# Shaping a nanobody against a bleomycin resistance protein

The target is a bleomycin resistance protein from Nostoc sp.

Target sequence: MWLTKVDHIQLTYPVEVEEKIVEFYTKILLLPEIEKPLSLKANRGKWYALDNMQLHISREQVKRISSKQHVCFVVTNLDQFKEYLLAYQIEIVPDKQPLKGCERFYIFDPAGNRLEIAKFTEV

Starting nanobody sequence: EVQLVESGGGLVQPGGSLTLSCAASGFYFYAFSMAWYRQAPGKKRELVAYIDLMDNTEYMKSVKGRFTISRDNAKNSVYLQMNSLRAEDTAVYYCAAREAYTGREYWGQGTLVTVSS

Predicted complex (target, then binder):
């Protein structure tokens, strides 16, 4: 087997939402920040710990287009996390194409990145 | 400065059609869900049509099948195509934007649609 694991995922954001997206991942999603390598500190963005991998957010000033591209985060308690997000008035987009053994919904970060929130159960 | 500017309102005969447009500026349009609301004289403002960031749409029952909401993210614009218009569709139509991650809402000034009976 050549590939063994995902080391990290990088999402991007335009400059106008930088403060908002940092708040979103740091203070709303409560991801622990990790220190970037010294050689990369001049680049904007943040790195976060997420279980055995990292989530990186990085500034990129390009035109955005609609895309099906997304990250799927697994949560232990889907209903409680949904209620938590609703208390912050975050819009929940329901799953319209159910899969057996998967409960899910979608949210969007301040840059419009699509995030799938899921809980998987054995069938 | 956040601005939502509606256009395309006017006088139309029953059974006719109009297209409303809303041009948005001053915010990051790609992170907002968009909607059209309307308010007739002496009535509460009501949601007419809604489009989210996944292009899912929802409509009030009385307009479903007659009205179509769409968005053009490259032009920071949202549209309402209104067909088979009826006298009860007479109202001021408002464009609204809702920031998906906070629920913060912004509103346009409205455009008048009059359907003669």
């Amino acid at each position: 087997m050549w590939l063994t694991k995902v080391d990290h995922i990088q999402l991007t954001y335009p400059v106008e939402v930088e403060e908002k997206i940092v708040e979103f991942y740091t203070k709303i999603l409560l991801l622990p920040e990790i220190e970037k390598p010294l050689s990369l500190k001049a680049n904007r963005g943040k790195w976060y710990a997420l279980d055995n991998m990292q989530l990186h957010i990085s500034r990129e000033q390009v035109k955005r287009i609609s895309s099906k591209q997304h990250v799927c985060f697994v949560v232990t308690n889907l209903d409680q996390f949904k209620e938590y997000l609703l208390a912050y008035q975050i819009e929940i987009v329901p799953d319209k194409q159910p899969l057996k053994g998967c409960e899910r919904f979608y949210i969007f970060d301040p840059a419009g990145n699509r995030l799938e929130i899921a809980k998987f159960t054995e069938v | 400065e956040v601005q939502l500017v509606e256009s395309g309102g006017g006088l139309v005969q029953p059974g006719g059609s109009l297209t409303l447009s809303c041009a948005a500026s001053g915010f990051y349009f790609y992170a907002f869900s968009m909607a059209w609301y309307r308010q007739a004289p002496g009535k509460k403002r009501e949601l007419v049509a809604y489009i989210d960031l996944m292009d899912n749409t929802e409509y009030m029952k009385s307009v479903k099948g007659r009205f179509t909401i769409s968005r053009d993210n490259a032009k920071n614009s949202v549209y309402l195509q209104m067909n088979s218009l009826r006298a009860e569709d007479t109202a001021v139509y408002y464009c609204a934007a809702r920031e998906a991650y906070t629920g913060r809402e912004y509103w346009g000034q409205g455009t008048l649609v009059t359907v003669s009976s």

The site on the target includes helix residues K20 and F24, strand residues F108 and G112, and loops carrying P14, V17, R64, S66, Q89, E91 and P110. Numbering is sequential along each chain, without an antibody scheme. Every structure and outcome here is computed, and no binding has been measured.

Each round alters the working design, the best so far, and is judged against it.

## CDR1 and CDR3 along the target's loops

What happens when Y28W enlarges an aromatic side chain in CDR1?

The variant ranks higher and becomes the working design. Like tyrosine, tryptophan rests against target P14, V17, R64 and A111 and hydrogen-bonds to the A111 backbone. With the partners unchanged, the broader ring probably covers the same patch more fully.

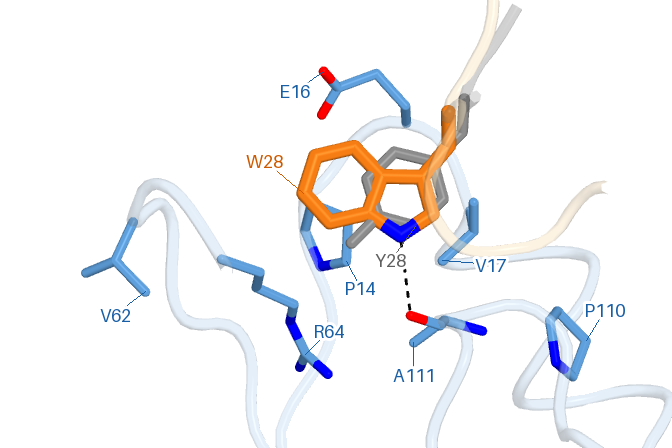
Y28W, with the old side chain in gray, the new in orange, and target residues including P14, V17, R64 and A111 in blue. Throughout, dashed lines are the polar contacts of just the one model drawn; a bond that most other predictions lack is treated as absent in the text.

Does T102V, which trades a hydroxyl for a methyl in CDR3, matter?

The rank is about the same, so T102 stays. Both side chains only graze target Y88 and Q89, suggesting that the hydroxyl contributes little here.

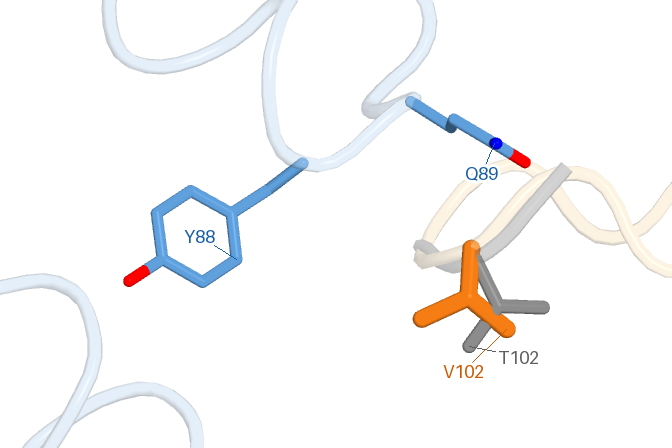
T102V beside target Y88 and Q89.

## The nonpolar patches and their polar borders

How does L53W fare in CDR2?

It ranks lower and is dropped. Tryptophan keeps leucine's contact with target F108 and reaches R114, but the pose shifts. Despite some new contacts, binder W28 loses its packing against target R64, and binder Y30 and S33 lose hydrogen bonds. The ring seems to fit only by displacing the nanobody.

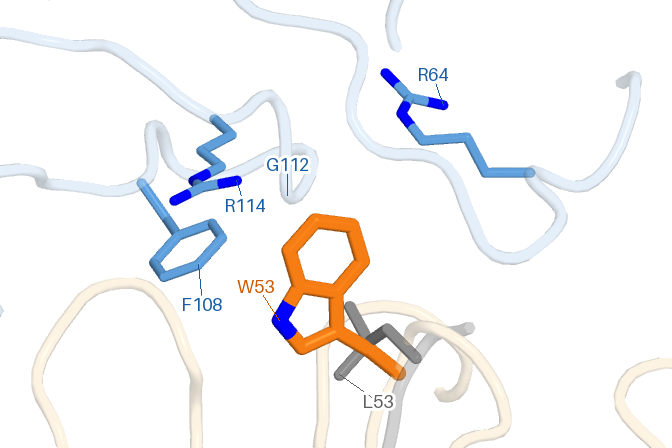
L53W near target F108, G112 and R114, with the old binder laid onto the new pose.

What follows from W28V in CDR1 together with G103N in CDR3?

By the model, this variant is far less likely to bind, and it has no reliable pose. Valine probably cannot cover the patch under W28, while asparagine adds a side chain where glycine skims target Q89. This round cannot separate the two effects.

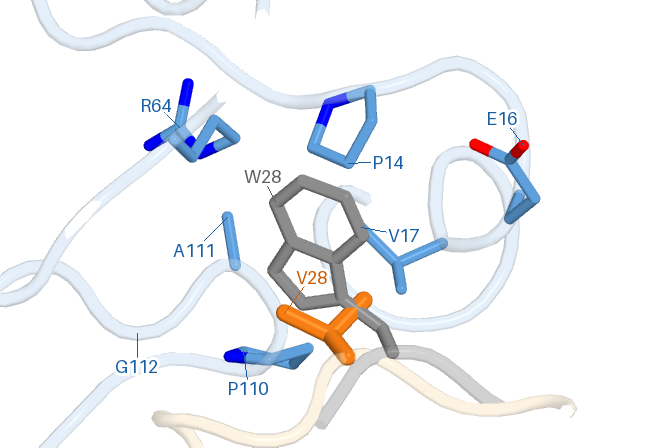
W28V among target P14, V17, R64 and A111.

And Y101L, which makes a CDR3 aromatic residue aliphatic?

The modelled interaction gets weaker. Tyrosine lies against target K20, F24, I28 and P110 and hydrogen-bonds to E23. Leucine keeps F24 and P110 and adds I90 but gives up the rest, so nonpolar character alone appears insufficient.

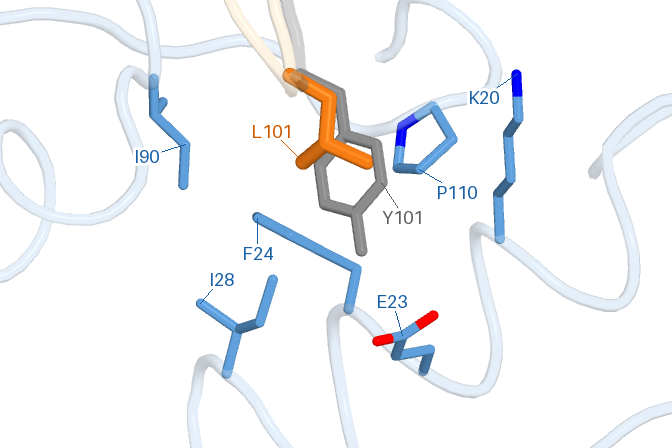
Y101L with target K20, E23, F24, I28, I90 and P110.

What do the adjacent CDR3 replacements A100Y and Y101R do?

They rank far worse, and the model cannot place the nanobody with confidence. In the working design, A100 shares a backbone hydrogen bond with target E91. A ring there may crowd that pairing, and arginine may suit Y101's largely nonpolar surroundings poorly. Either could be responsible.

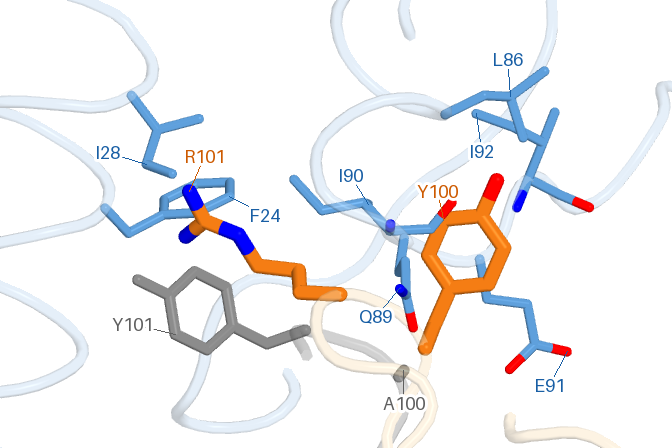
A100Y and Y101R laid onto the earlier pose, near target F24, I28, I90 and E91.

How does the design respond to R98A in CDR3?

It becomes far less likely to bind, by the model, and its pose is uncertain. Arginine forms a salt bridge with target E91 and a hydrogen bond to the Q89 backbone. Alanine's methyl can supply neither, which points to R98 as an anchor.

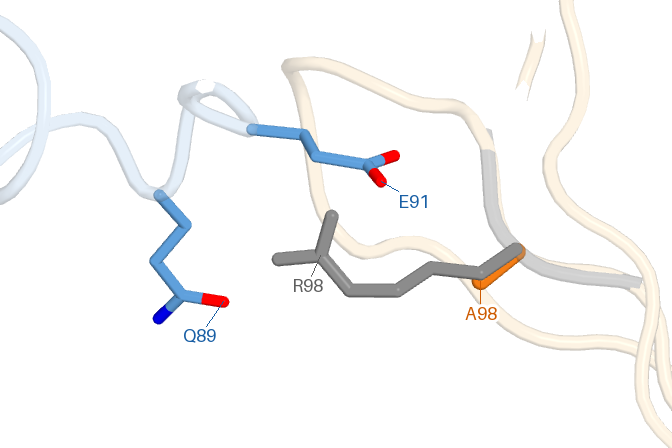
R98A laid onto the earlier pose, beside target Q89 and E91.

What about Y30R in CDR1 combined with L53F in CDR2?

The pair ranks far lower, with no dependable pose. Binder Y30 normally leans on target R64 and I65 and hydrogen-bonds to the R64 backbone, while binder L53 meets target F108. Repulsion between arginines or crowding by phenylalanine is plausible, but neither is isolated.

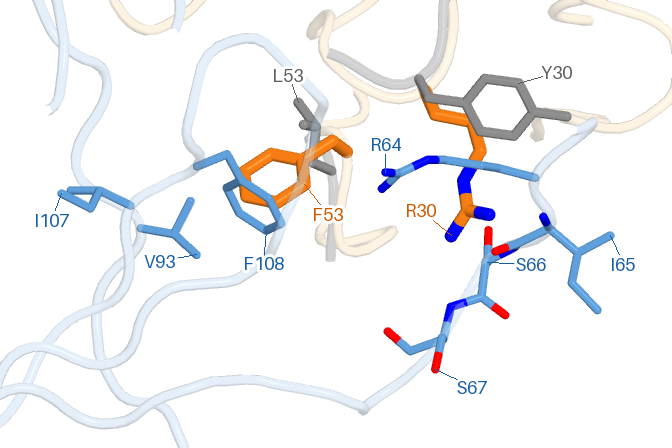
Y30R and L53F laid onto the earlier pose, near target R64, I65 and F108.

## CDR3 beside target Q89, E91 and F108

The working design still carries only Y28W. What does G103N do by itself?

It ranks far worse. Asparagine, like glycine, hardly reaches target Q89. Elsewhere, binder D52 loses target V93 and binder Y101 gains target I90, but these small changes do not explain the drop. The earlier result with W28V therefore cannot be pinned on valine.

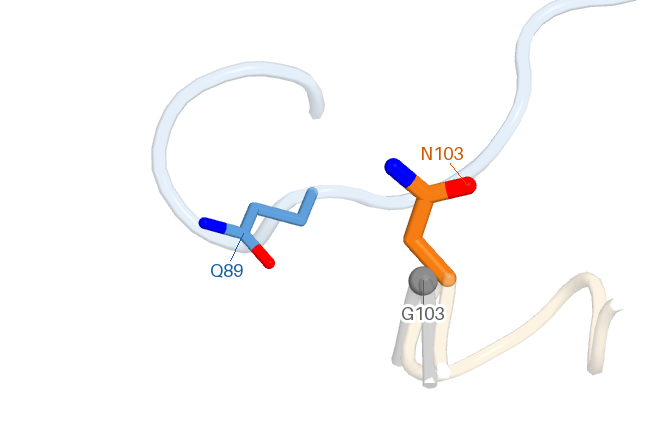
G103N next to target Q89.

What does G103H do at the same position?

The modelled interaction gets stronger, and H103 joins the working design. Where glycine offers almost nothing, histidine packs against target Q89 and E91, with a hydrogen bond to Q89 and a backbone hydrogen bond to E91. Asparagine makes none of these, which may explain the difference.

The rest of the interface adjusts too. Binder Y30 and L53 reach target G112, and L53 gains a backbone hydrogen bond with target S66. Hydrogen bonds from binder Y30 to target R64, and from binder S33 and Y50 to target E91, disappear.

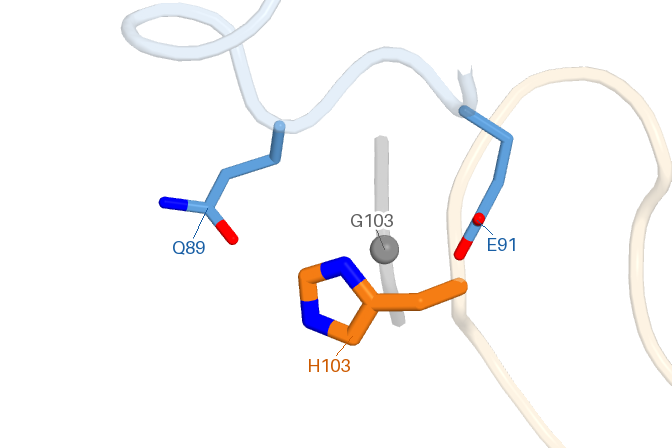
G103H with target Q89 and E91.

How does A100M, a longer nonpolar side chain in CDR3, compare?

It ranks far lower. Alanine now touches target F108, and methionine finds no further partner. Binder W28 loses target R64, and binder Y30 and L53 lose target G112, as if the extra length nudges the other loops out of place.

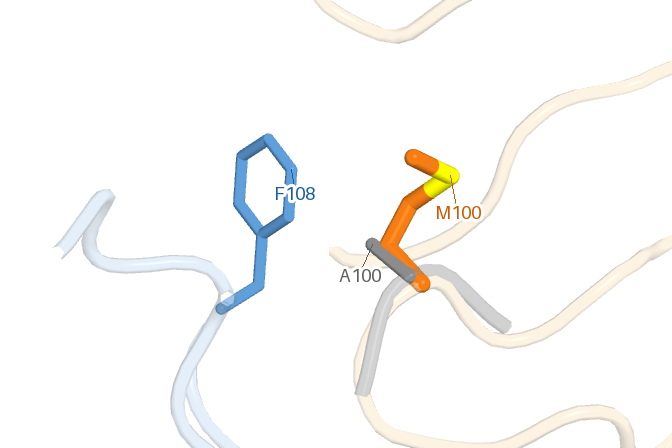
A100M against target F108.

## CDR1 at the target's R64 loop

What comes of Y30P?

The modelled interaction weakens. Tyrosine rests on target R64 and G112, whereas proline only brushes K63. Binder W28 also trades target R64 for K63, suggesting that the two CDR1 rings support each other's placement.

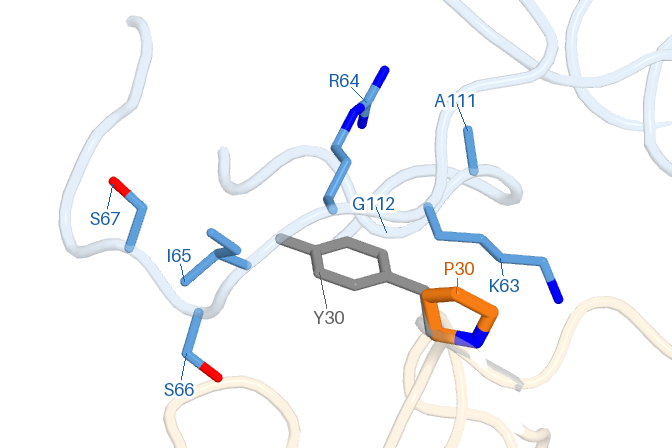
Y30P near target K63, R64 and G112.

How does Y30V fare in the same spot?

It ranks far worse than the working design. Valine keeps target R64 but misses G112, and binder W28 again loses target R64. Both replacements probably lack tyrosine's reach, although the contacts do not explain why valine costs more.

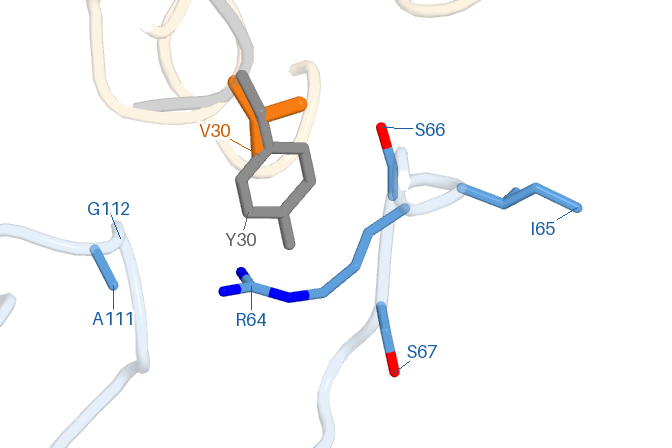
Y30V near target R64, I65 and G112.

## The charged and polar rim and its neighbors

What happens when T102G removes a CDR3 side chain?

By the model, binding becomes far less likely. Threonine now sits against target Q89, which glycine scarcely meets. The G112 and S66 contacts on the target that arrived with H103 vanish, and the older hydrogen bonds return. A more flexible CDR3 may fail to hold the newer arrangement.

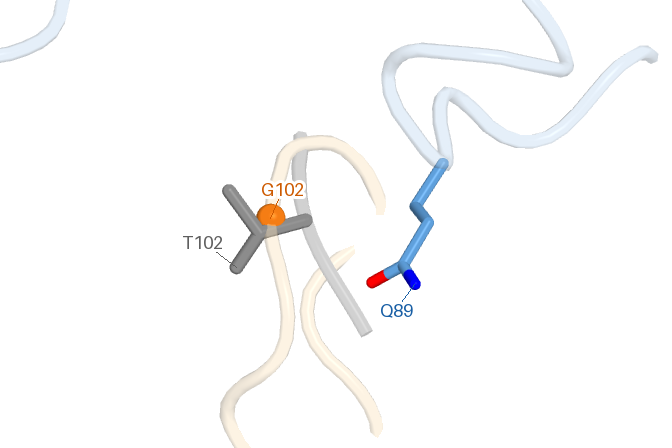
T102G beside target Q89, with the old binder laid onto the new pose.

Does reversing a CDR3 charge with R104D change anything?

The rank is essentially level, and R104 stays. Arginine lies near the similarly charged target K20. Aspartate removes that pairing but makes no lasting contact of its own, so the repulsion seems minor.

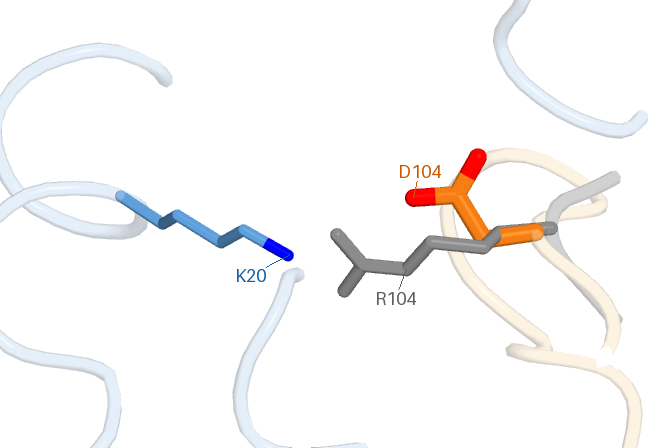
R104D near target K20.

What results from W28R in CDR1 with R98H in CDR3?

The variant ranks far lower and cannot be placed reliably. It gives up both the ring covering target P14, V17, R64 and A111 and the arginine paired with target E91. Histidine is shorter and mostly neutral, so it probably substitutes poorly, but each replacement's share is unknown.

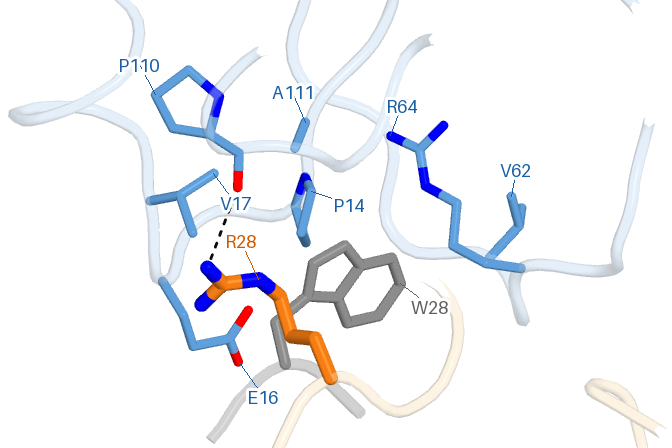
W28R among target P14, V17, R64 and A111.

How do D55N in CDR2 and H103T in CDR3 fare together?

They rank worse. Aspartate's hydrogen bond to target S66 fades to a glancing contact with asparagine. Threonine has only a backbone hydrogen bond with target Q89 in place of histidine's wider contact with Q89 and E91. Either loss could matter.

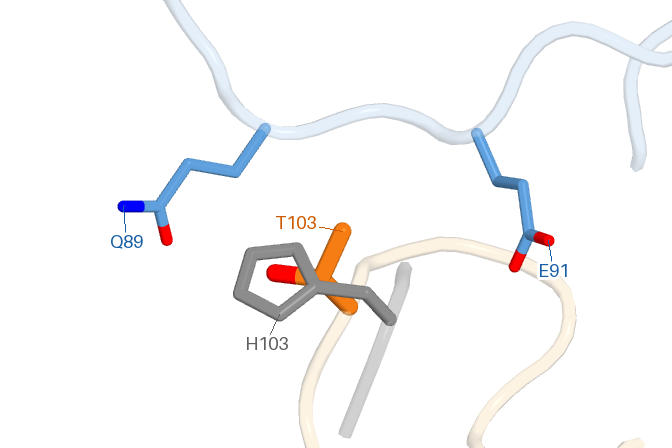
H103T with target Q89 and E91.

What about S33R in CDR1 with D55Q in CDR2?

The variant is more likely to bind, by the model, and both replacements enter the working design. Serine has no stable partner at this stage, whereas arginine joins binder R98 in pairing with target E91. Glutamine preserves the hydrogen bond to target S66. The new salt bridge is a plausible reason, but neither replacement is tested alone.

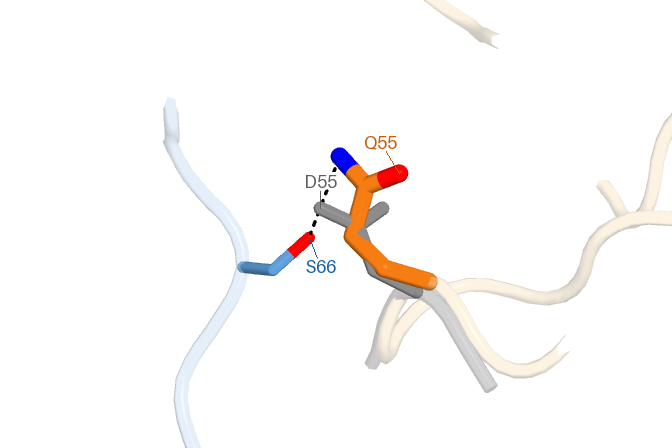
D55Q beside target S66.

What does Y101H, a smaller and more polar ring in CDR3, do?

The modelled interaction gets far weaker, and no trustworthy pose emerges. Tyrosine now lies against target F24, I90, D109 and P110, its backbone hydrogen-bonded to that of E91. Histidine probably fills this mostly nonpolar space less well.

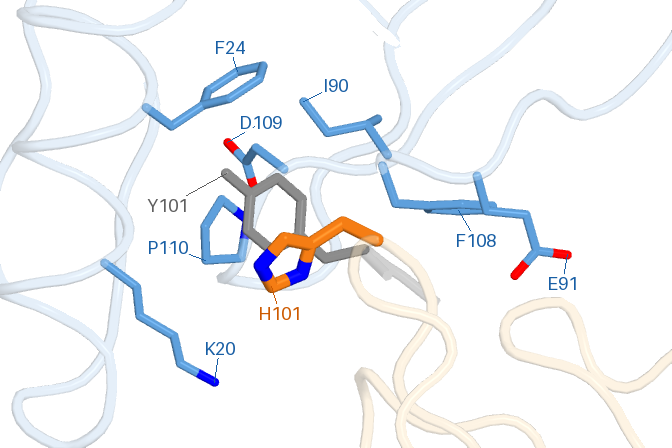
Y101H laid onto the earlier pose, near target F24, I90, D109 and P110.

## The whole interface

The best design carries Y28W, S33R, D55Q and G103H. It ranks far higher than the start, and its interface is predicted with confidence.

Final sequence: EVQLVESGGGLVQPGGSLTLSCAASGFWFYAFRMAWYRQAPGKKRELVAYIDLMQNTEYMKSVKGRFTISRDNAKNSVYLQMNSLRAEDTAVYYCAAREAYTHREYWGQGTLVTVSS

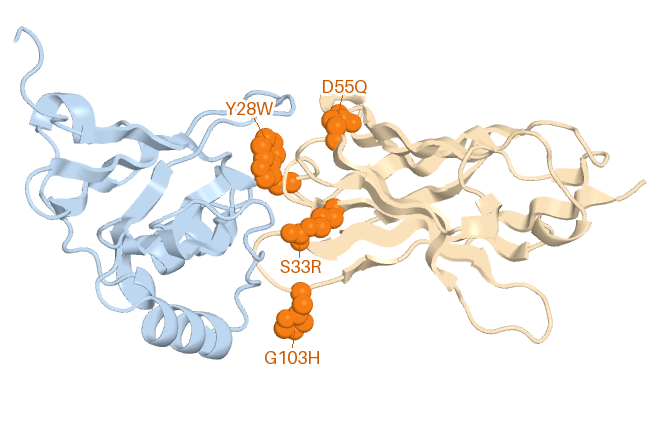
The final complex, with the target in pale blue, the binder in pale orange, and side chains that differ from the start as orange spheres.

The predictions favor large aromatic side chains at three binder positions: W28 over target P14, V17, R64 and A111, Y30 against target R64 and G112, and Y101 beside target F24, I90 and P110. They also favor positive charge facing target E91, most clearly from binder R98. Binder R33 adds to that charge and Q55 hydrogen-bonds to target S66, though they are supported only as a pair.

Against target F108, the binder's modest L53 and A100 do better than the bulkier residues tried. Near target Q89, the model prefers threonine to glycine at binder position 102 and histidine at 103, although H103 is not among the final model's steady contacts.

By these predictions, the changes to avoid are shrinking the aromatic residues, removing R98, adding bulk against target F108, and placing glycine at binder position 102 or asparagine at 103.